A tyrosine on a helix was the most distinctive residue of the site, an aromatic ring among the mostly aliphatic side chains of that helix and the nearby strands. The target was 3-hydroxyacyl-CoA dehydrogenase from Klebsiella pneumoniae, possibly a single domain of it, and the binder was a 113-residue nanobody. Nothing was measured: structures and binding effects alike were computed.

Target sequence: MNVAVIGAGVMGTGVAHNMAQYGISTNVVDISQSQLDKCRQMIEANLRLYNYHPQHKKKTHSTAEIMENIRFTTELDDIVECDLVIENITEDIEKKNALYTRMNTICGASTVFGVNTSAISITALSN

Starting nanobody: QVQLQESGGGLVQAGGSLRLSCAASGNIISLILMGWYRQAPGKEREFVAAILRNGITKYADSVKGRFTISRDNAKNTVYLQMNSLKPEDTAVYYCASLFDNYWGQGTQVTVSS

Co-folded model of the target and the binder:
Amino acid sequence: MNVAVIGAGVMGTGVAHNMAQYGISTNVVDISQSQLDKCRQMIEANLRLYNYHPQHKKKTHSTAEIMENIRFTTELDDIVECDLVIENITEDIEKKNALYTRMNTICGASTVFGVNTSAISITALSN
Amino acid sequence: QVQLQESGGGLVQAGGSLRLSCAASGNIISLILMGWYRQAPGKEREFVAAILRNGITKYADSVKGRFTISRDNAKNTVYLQMNSLKPEDTAVYYCASLFDNYWGQGTQVTVSS
């Protein structure tokens, strides 16, 4: 099971952290290498501090093992084998539609697409 | 908020079967990727299985071929069918929403030799 996270901002960083700590292979895609570097640094820092909620704090892997589940890339084409794509970029509907059109060209028909905390329903897009 | 309630645990003899259920409520994004984890006494919690809303699954090597994860999206319920149970499967089993890191209270499974 492979997951792609589009956008390395605060929301994308949180999603990537959650997937990786559960052993899910994760690709973080952003056009900005500096945002990817910040994303990596923040996940590493959070893992070292064991900053899970007390009720959710269940460590299963070392920081190094968890970070091995994450790839960081500026290339959208790297999502080709992902089962789930979660998008966390702008609220601009026209830009989102253009992005989803390109991702549909790259990904297979069975890929599930989701929009994190936006007005667009993930179920309506994933079918 | 996500709410997860496990059921179906109990005592079973080795070689037996149990079916766990996880009744879930929450928004669609929170329920897109669901999983089962387990924790034996004195051990760290370990991955058992995960299921995506479209039915794609992943299993830990230790349960592959014996356990089956499934979901009913109309009922927001995730299942774990556990067959050919071994004493080493004895643990508290947790349902989880993996997208936003929510966990149920857990259900005890005890496999006697």

Numbering ran sequentially along each chain, with no antibody scheme. Each variant was made from the best design so far, the parent sequence, and compared with it.

In silico, swapping leucine 52 to isoleucine and isoleucine 56 to glutamate, both in CDR2, lowered affinity for the target. Neither the starting design nor this variant could be placed reliably on the target, so there were no contacts to explain the drop. Both swaps were discarded.

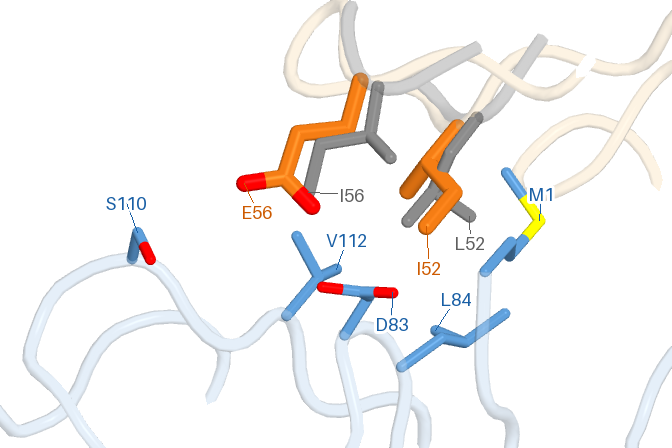
Leucine 52 to isoleucine and isoleucine 56 to glutamate, with old side chains gray, new ones orange, and target Met1, Asp83, Leu84, Ser110 and Val112 blue. The close-ups each come from a single predicted structure, whose polar contacts are dashed; the discussion ignores those that don't recur across predictions.

Against the target, alanine 50 to tryptophan in CDR2 with phenylalanine 99 to isoleucine in CDR3 made for a far better predicted binder. A credible complex now emerged. Trp50 lay against target Met1 and Ile24, while Ile99 nestled among target Val15, Met19 and Ile86 and made a backbone hydrogen bond to Asn18. Both side chains plausibly suited this hydrophobic surface, though the credit could not be divided. This variant became the parent sequence.

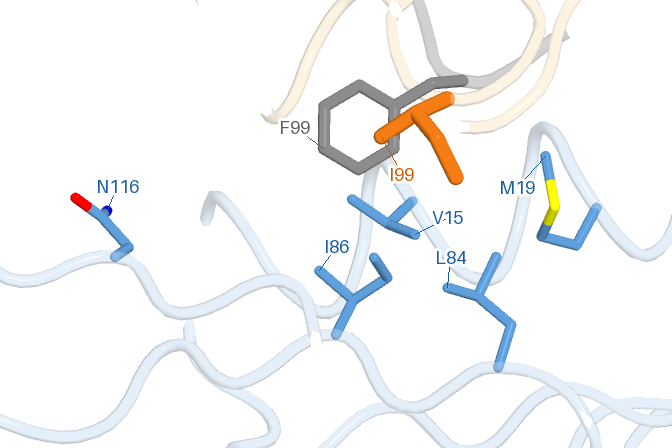
Phenylalanine 99 to isoleucine, with target Val15, Met19, Leu84, Ile86 and Asn116.

The leucine 33 to phenylalanine variant, changed in CDR1, was predicted to bind about as tightly as the parent sequence. Leu33 had touched target Met1 and Leu84, and the ring reached Met19 and Ile24 as well. Elsewhere, binder Asn101 gained packing against target Tyr22, but binder Ile99 lost target Met19. Gains and losses may have cancelled, and leucine stayed.

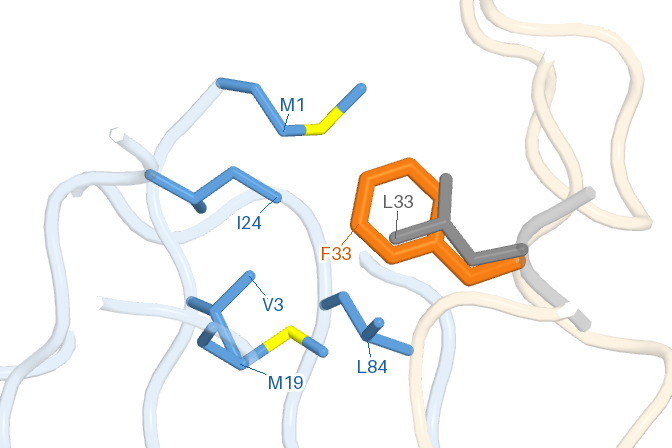
Leucine 33 to phenylalanine, with target Met1, Met19, Ile24 and Leu84.

In silico, arginine 53 to leucine in CDR2 reduced affinity. A hydrogen bond to target Ser126 gave way to nonpolar contact with Ile122, apparently a poor exchange. Arginine was retained.

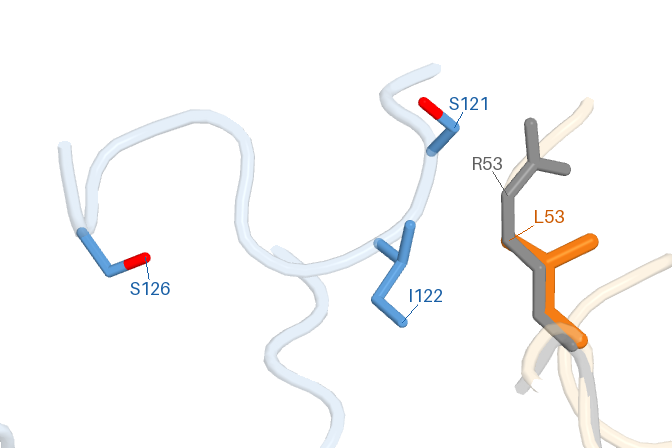
Arginine 53 to leucine, with target Ser121, Ile122 and Ser126.

Swapping isoleucine 99 to serine made for a far worse binder in the model. The backbone hydrogen bond to target Asn18 survived, but the packing against Val15, Met19 and Ile86 disappeared, probably because serine was too small and polar for that patch. Binder Asn101 gained a hydrogen bond to target Gln21, and framework Arg45 came up against target Lys57, bringing like charges close. The swap was dropped.

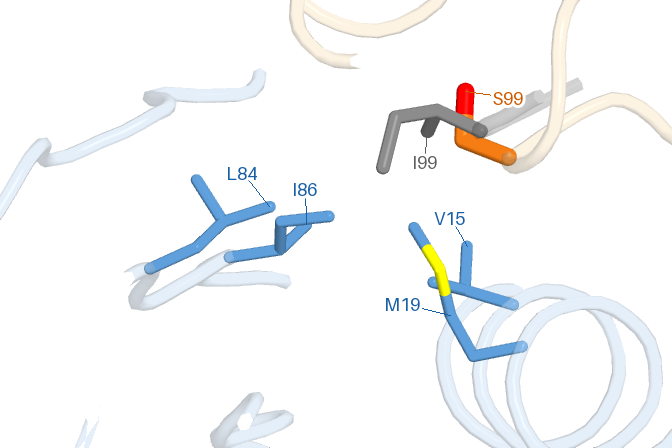
Isoleucine 99 to serine, with target Val15, Met19, Leu84 and Ile86.

The variant combining tryptophan 50 to alanine with asparagine 101 to isoleucine in CDR3 was expected to bind less tightly than the parent sequence. Ala50 hardly reached target Met1 and Ile24, and Ile101 replaced a hydrogen bond to target Tyr22 with packing against Asn18 and Tyr22. The nanobody shifted, bringing its Ile56 onto target Asp83 and its Lys58 into a hydrogen bond with the backbone of target Gly23. Binder Ile29, Leu98 and Ile99 lost target Asn116, Tyr22 and Val15, respectively. This variant alone could not apportion the blame, and neither swap was kept.

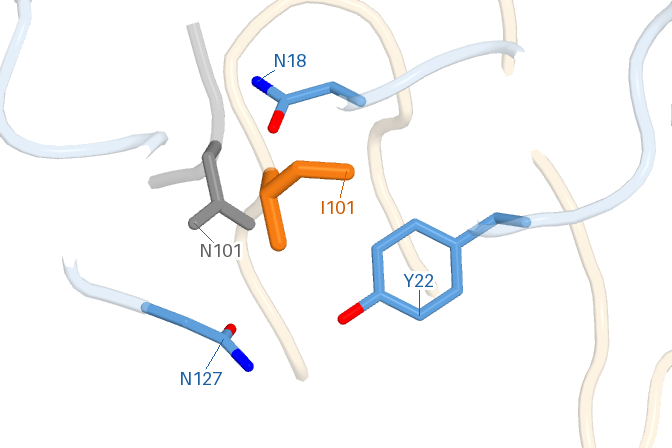
Asparagine 101 to isoleucine, with target Asn18, Tyr22 and Asn127.

In silico, leucine 33 to tryptophan with tryptophan 50 to histidine lowered affinity sharply. The old side chains had together covered target Met1, Ile24 and Leu84, whereas the variant had no dependable placement. Crowding at position 33 and poorer hydrophobic cover at 50 were both possible causes. The parent sequence stood.

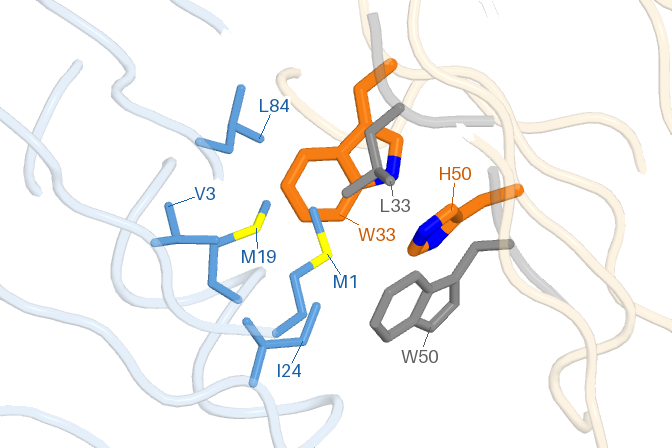
Leucine 33 to tryptophan and tryptophan 50 to histidine, with target Met1, Met19, Ile24 and Leu84.

Against the target, asparagine 101 to glutamine made for a worse predicted binder. Gln101 rested against target Asn18 and Tyr22 but lacked asparagine's hydrogen bond to Tyr22. The extra methylene probably carried the amide out of position, so similar chemistry was not enough. Asparagine stayed.

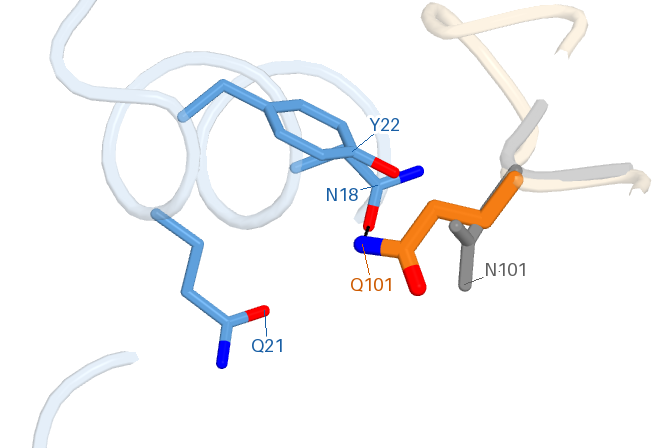
Asparagine 101 to glutamine, with target Asn18, Gln21 and Tyr22.

The isoleucine 32 to tryptophan variant, changed in CDR1, was computed to bind far less tightly than the parent sequence. Ile32 had sat against Leu84 and Val112 on the target's strands. With tryptophan, no convincing complex was found, suggesting too little room there for an indole. The swap was discarded.

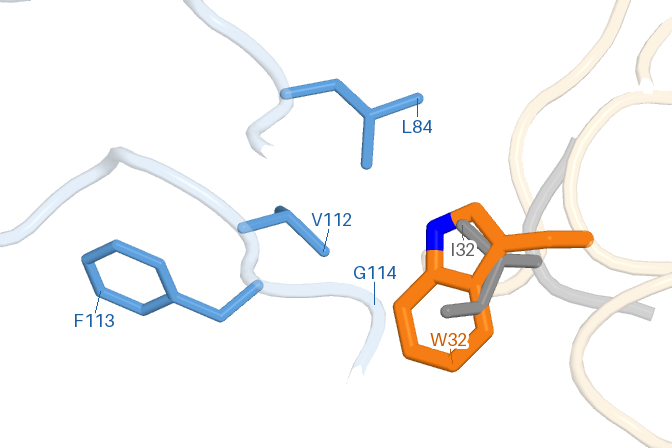
Isoleucine 32 to tryptophan, with target Leu84, Val112, Phe113 and Gly114.

In silico, asparagine 101 to isoleucine on its own lowered affinity. The hydrogen bond to target Tyr22 again gave way to packing against Asn18 and Tyr22, while binder Leu98 lost target Tyr22 and binder Ile99 lost target Val15. As with glutamine, the missing bond seemed the likely cost. This swap could also have explained the decline when it was paired with alanine at 50, leaving the worth of Trp50 uncertain. It was not kept.

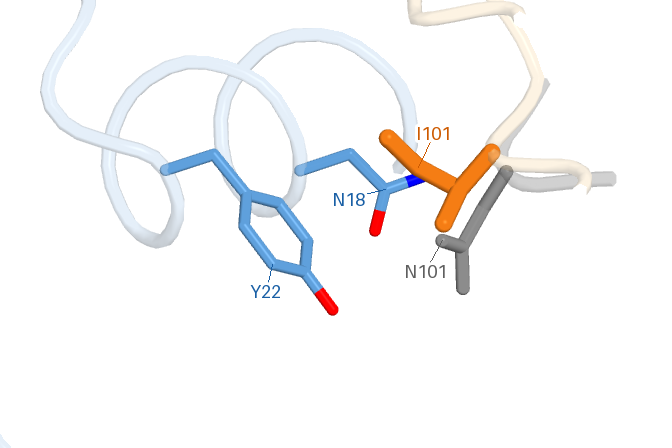
Asparagine 101 to isoleucine, with target Asn18 and Tyr22.

Swapping isoleucine 99 to methionine made for a far worse modelled binder. Met99 still touched target Val15 and Ile86 and kept the backbone bond to Asn18, losing only Met19. That change hardly explained so large a fall. Perhaps the patch needed isoleucine's compact, branched shape as well as its hydrophobicity. Isoleucine remained.

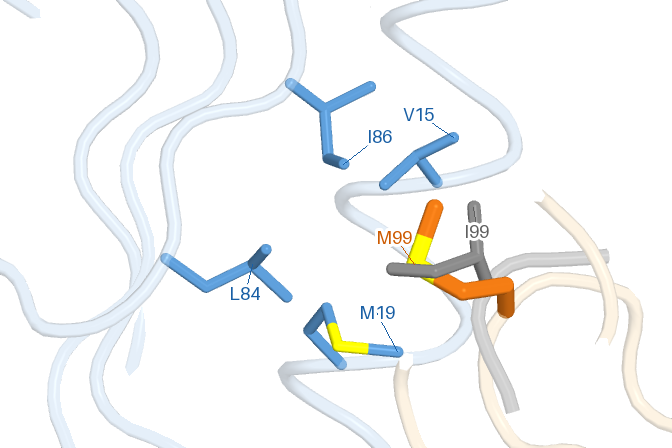
Isoleucine 99 to methionine, with target Val15, Met19, Leu84 and Ile86.

The variant carrying tryptophan 50 to arginine and, in CDR3, leucine 98 to tryptophan was predicted to bind much less tightly than the parent sequence. Trp50 had covered target Met1 and Ile24, and Leu98 had leaned on target Tyr22, but the variant could not be positioned with confidence. Charge on a nonpolar patch, bulk beside the tyrosine, or both may have been responsible. Neither swap went forward.

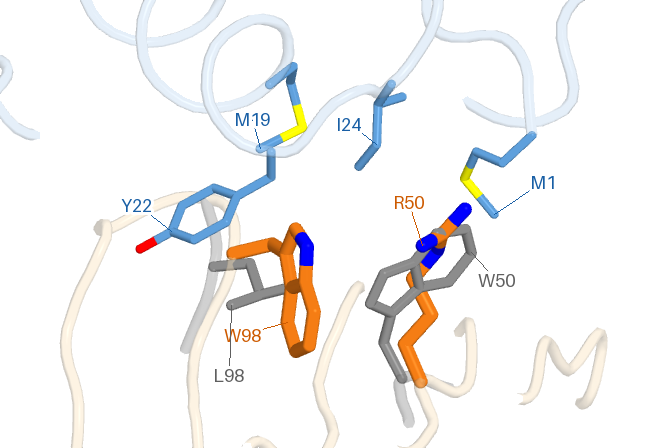
Leucine 98 to tryptophan and tryptophan 50 to arginine, with target Met1, Met19, Tyr22 and Ile24.

In silico, aspartate 100 to serine in CDR3 raised affinity. Both residues only grazed target Asn18, so the contacts did not explain the gain. Removing a charge beside a hydrophobic interface may have eased the cost of shedding water. Ser100 entered the parent sequence.

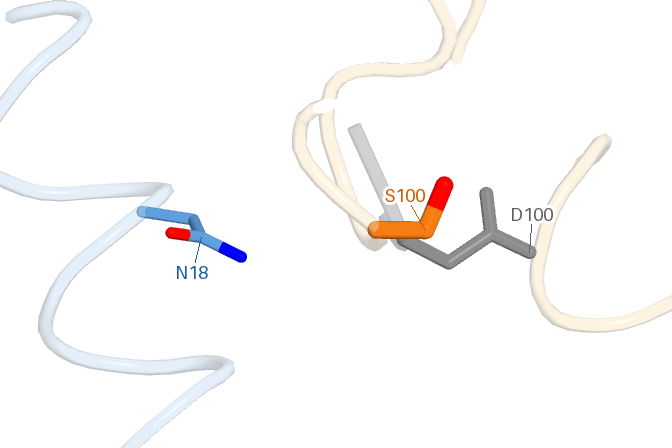
Aspartate 100 to serine, with target Asn18.

Against the target, leucine 33 to aspartate with isoleucine 99 to asparagine made for a far worse predicted binder. In the current parent, Leu33 only brushed target Met1, Met19, Ile24 and Leu84, while Ile99 held target Val15, Met19 and Ile86. The variant had no trustworthy placement, presumably because charged or polar groups suited these nonpolar surroundings poorly. Both swaps were dropped.

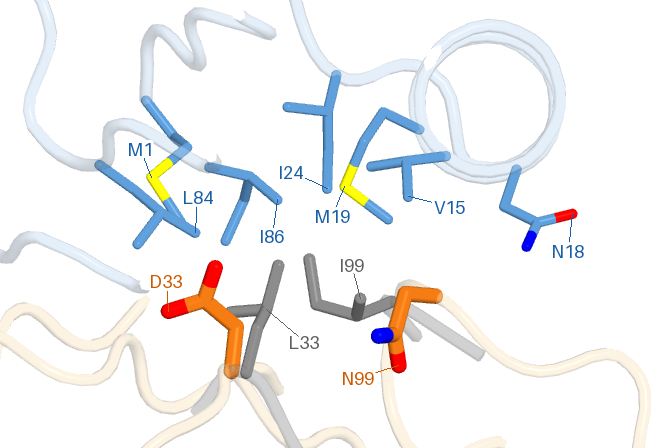
Isoleucine 99 to asparagine and leucine 33 to aspartate, laid onto the earlier design's pose, with target Met1, Val15, Met19, Ile24, Leu84 and Ile86.

The isoleucine 32 to leucine variant was expected to bind more tightly than the parent sequence. In this parent, Ile32 touched only target Leu84; Leu32 reached Val112 too, although binder Ile99 lost target Ile86. Moving the branch point outward seemed to improve the fit without adding the bulk that tryptophan had. Leu32 was carried forward.

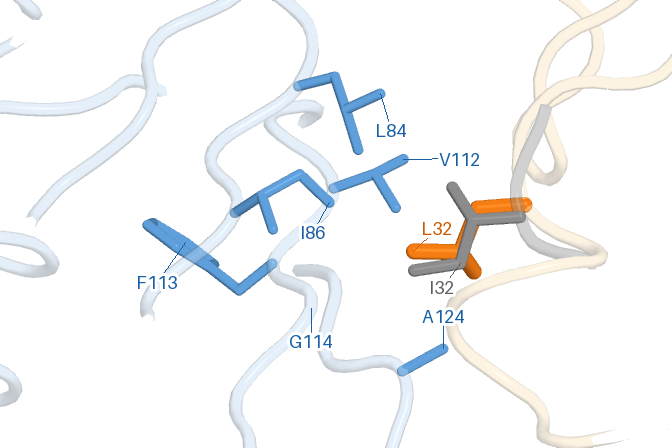
Isoleucine 32 to leucine, with target Leu84, Ile86, Val112 and Gly114.

In silico, leucine 98 to isoleucine lowered affinity. Either isomer lay against target Tyr22, and binder Ile99 even regained target Ile86, so the contacts left the decline unexplained. Leucine stayed.

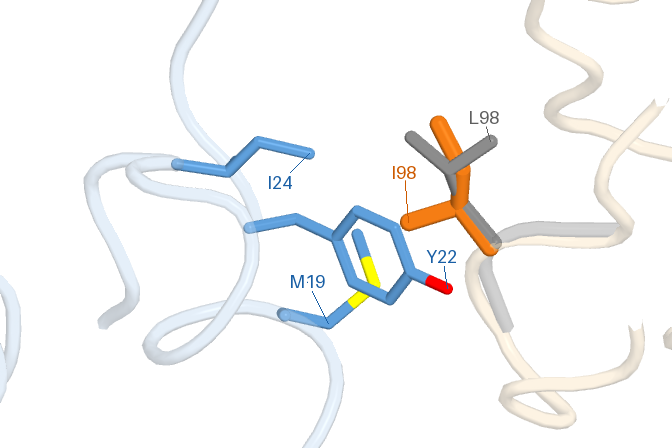
Leucine 98 to isoleucine, with target Met19, Tyr22 and Ile24.

The best design overall carried isoleucine 32 to leucine, alanine 50 to tryptophan, phenylalanine 99 to isoleucine and aspartate 100 to serine. It had a confidently modelled interface and was predicted to bind far better than the start.

Final nanobody: QVQLQESGGGLVQAGGSLRLSCAASGNIISLLLMGWYRQAPGKEREFVAWILRNGITKYADSVKGRFTISRDNAKNTVYLQMNSLKPEDTAVYYCASLISNYWGQGTQVTVSS

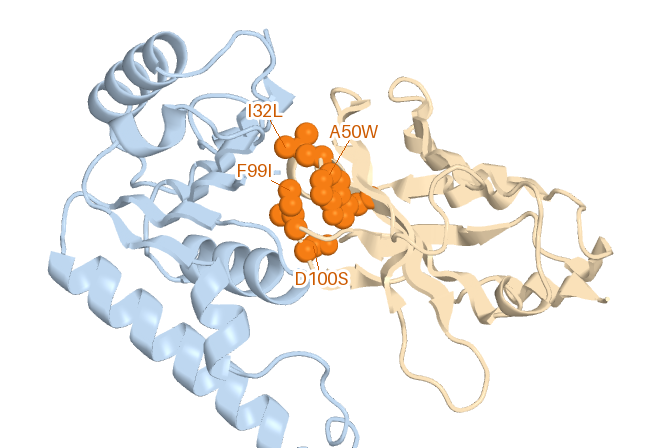
The whole final complex, with the target pale blue, the binder pale orange, and side chains that differ from the start as orange spheres.

The predictions favored closely fitted hydrophobic side chains, supported by well-placed hydrogen bonds. Binder position 99 called for isoleucine, which finally sat against target Val15, Met19 and Leu84, and position 32 did best with leucine against target Leu84 and Val112. Hydrophobic residues suited the area around target Met1: leucine or phenylalanine at binder position 33, and tryptophan at 50, though that position was never varied alone. Target Tyr22 was best served by leucine at 98 and a hydrogen-bonding asparagine at 101, joined by framework Tyr37 and Trp103. Serine was preferred to aspartate at 100, and arginine to leucine at 53, although Arg53 was not among the final contacts. Binder Ile29, Leu52, Asn54 and Ile56 lined the target's strands and loops, and framework Glu44 met target Lys58, but none was tested singly.

The predictions argued against tryptophan at 32, serine or methionine at 99, and giving up the hydrogen bond from 101. Paired swaps that put charge or extra bulk on the hydrophobic face could also fare very badly. Even leucine and isoleucine were not interchangeable in the models, so shape appeared to matter alongside hydrophobicity.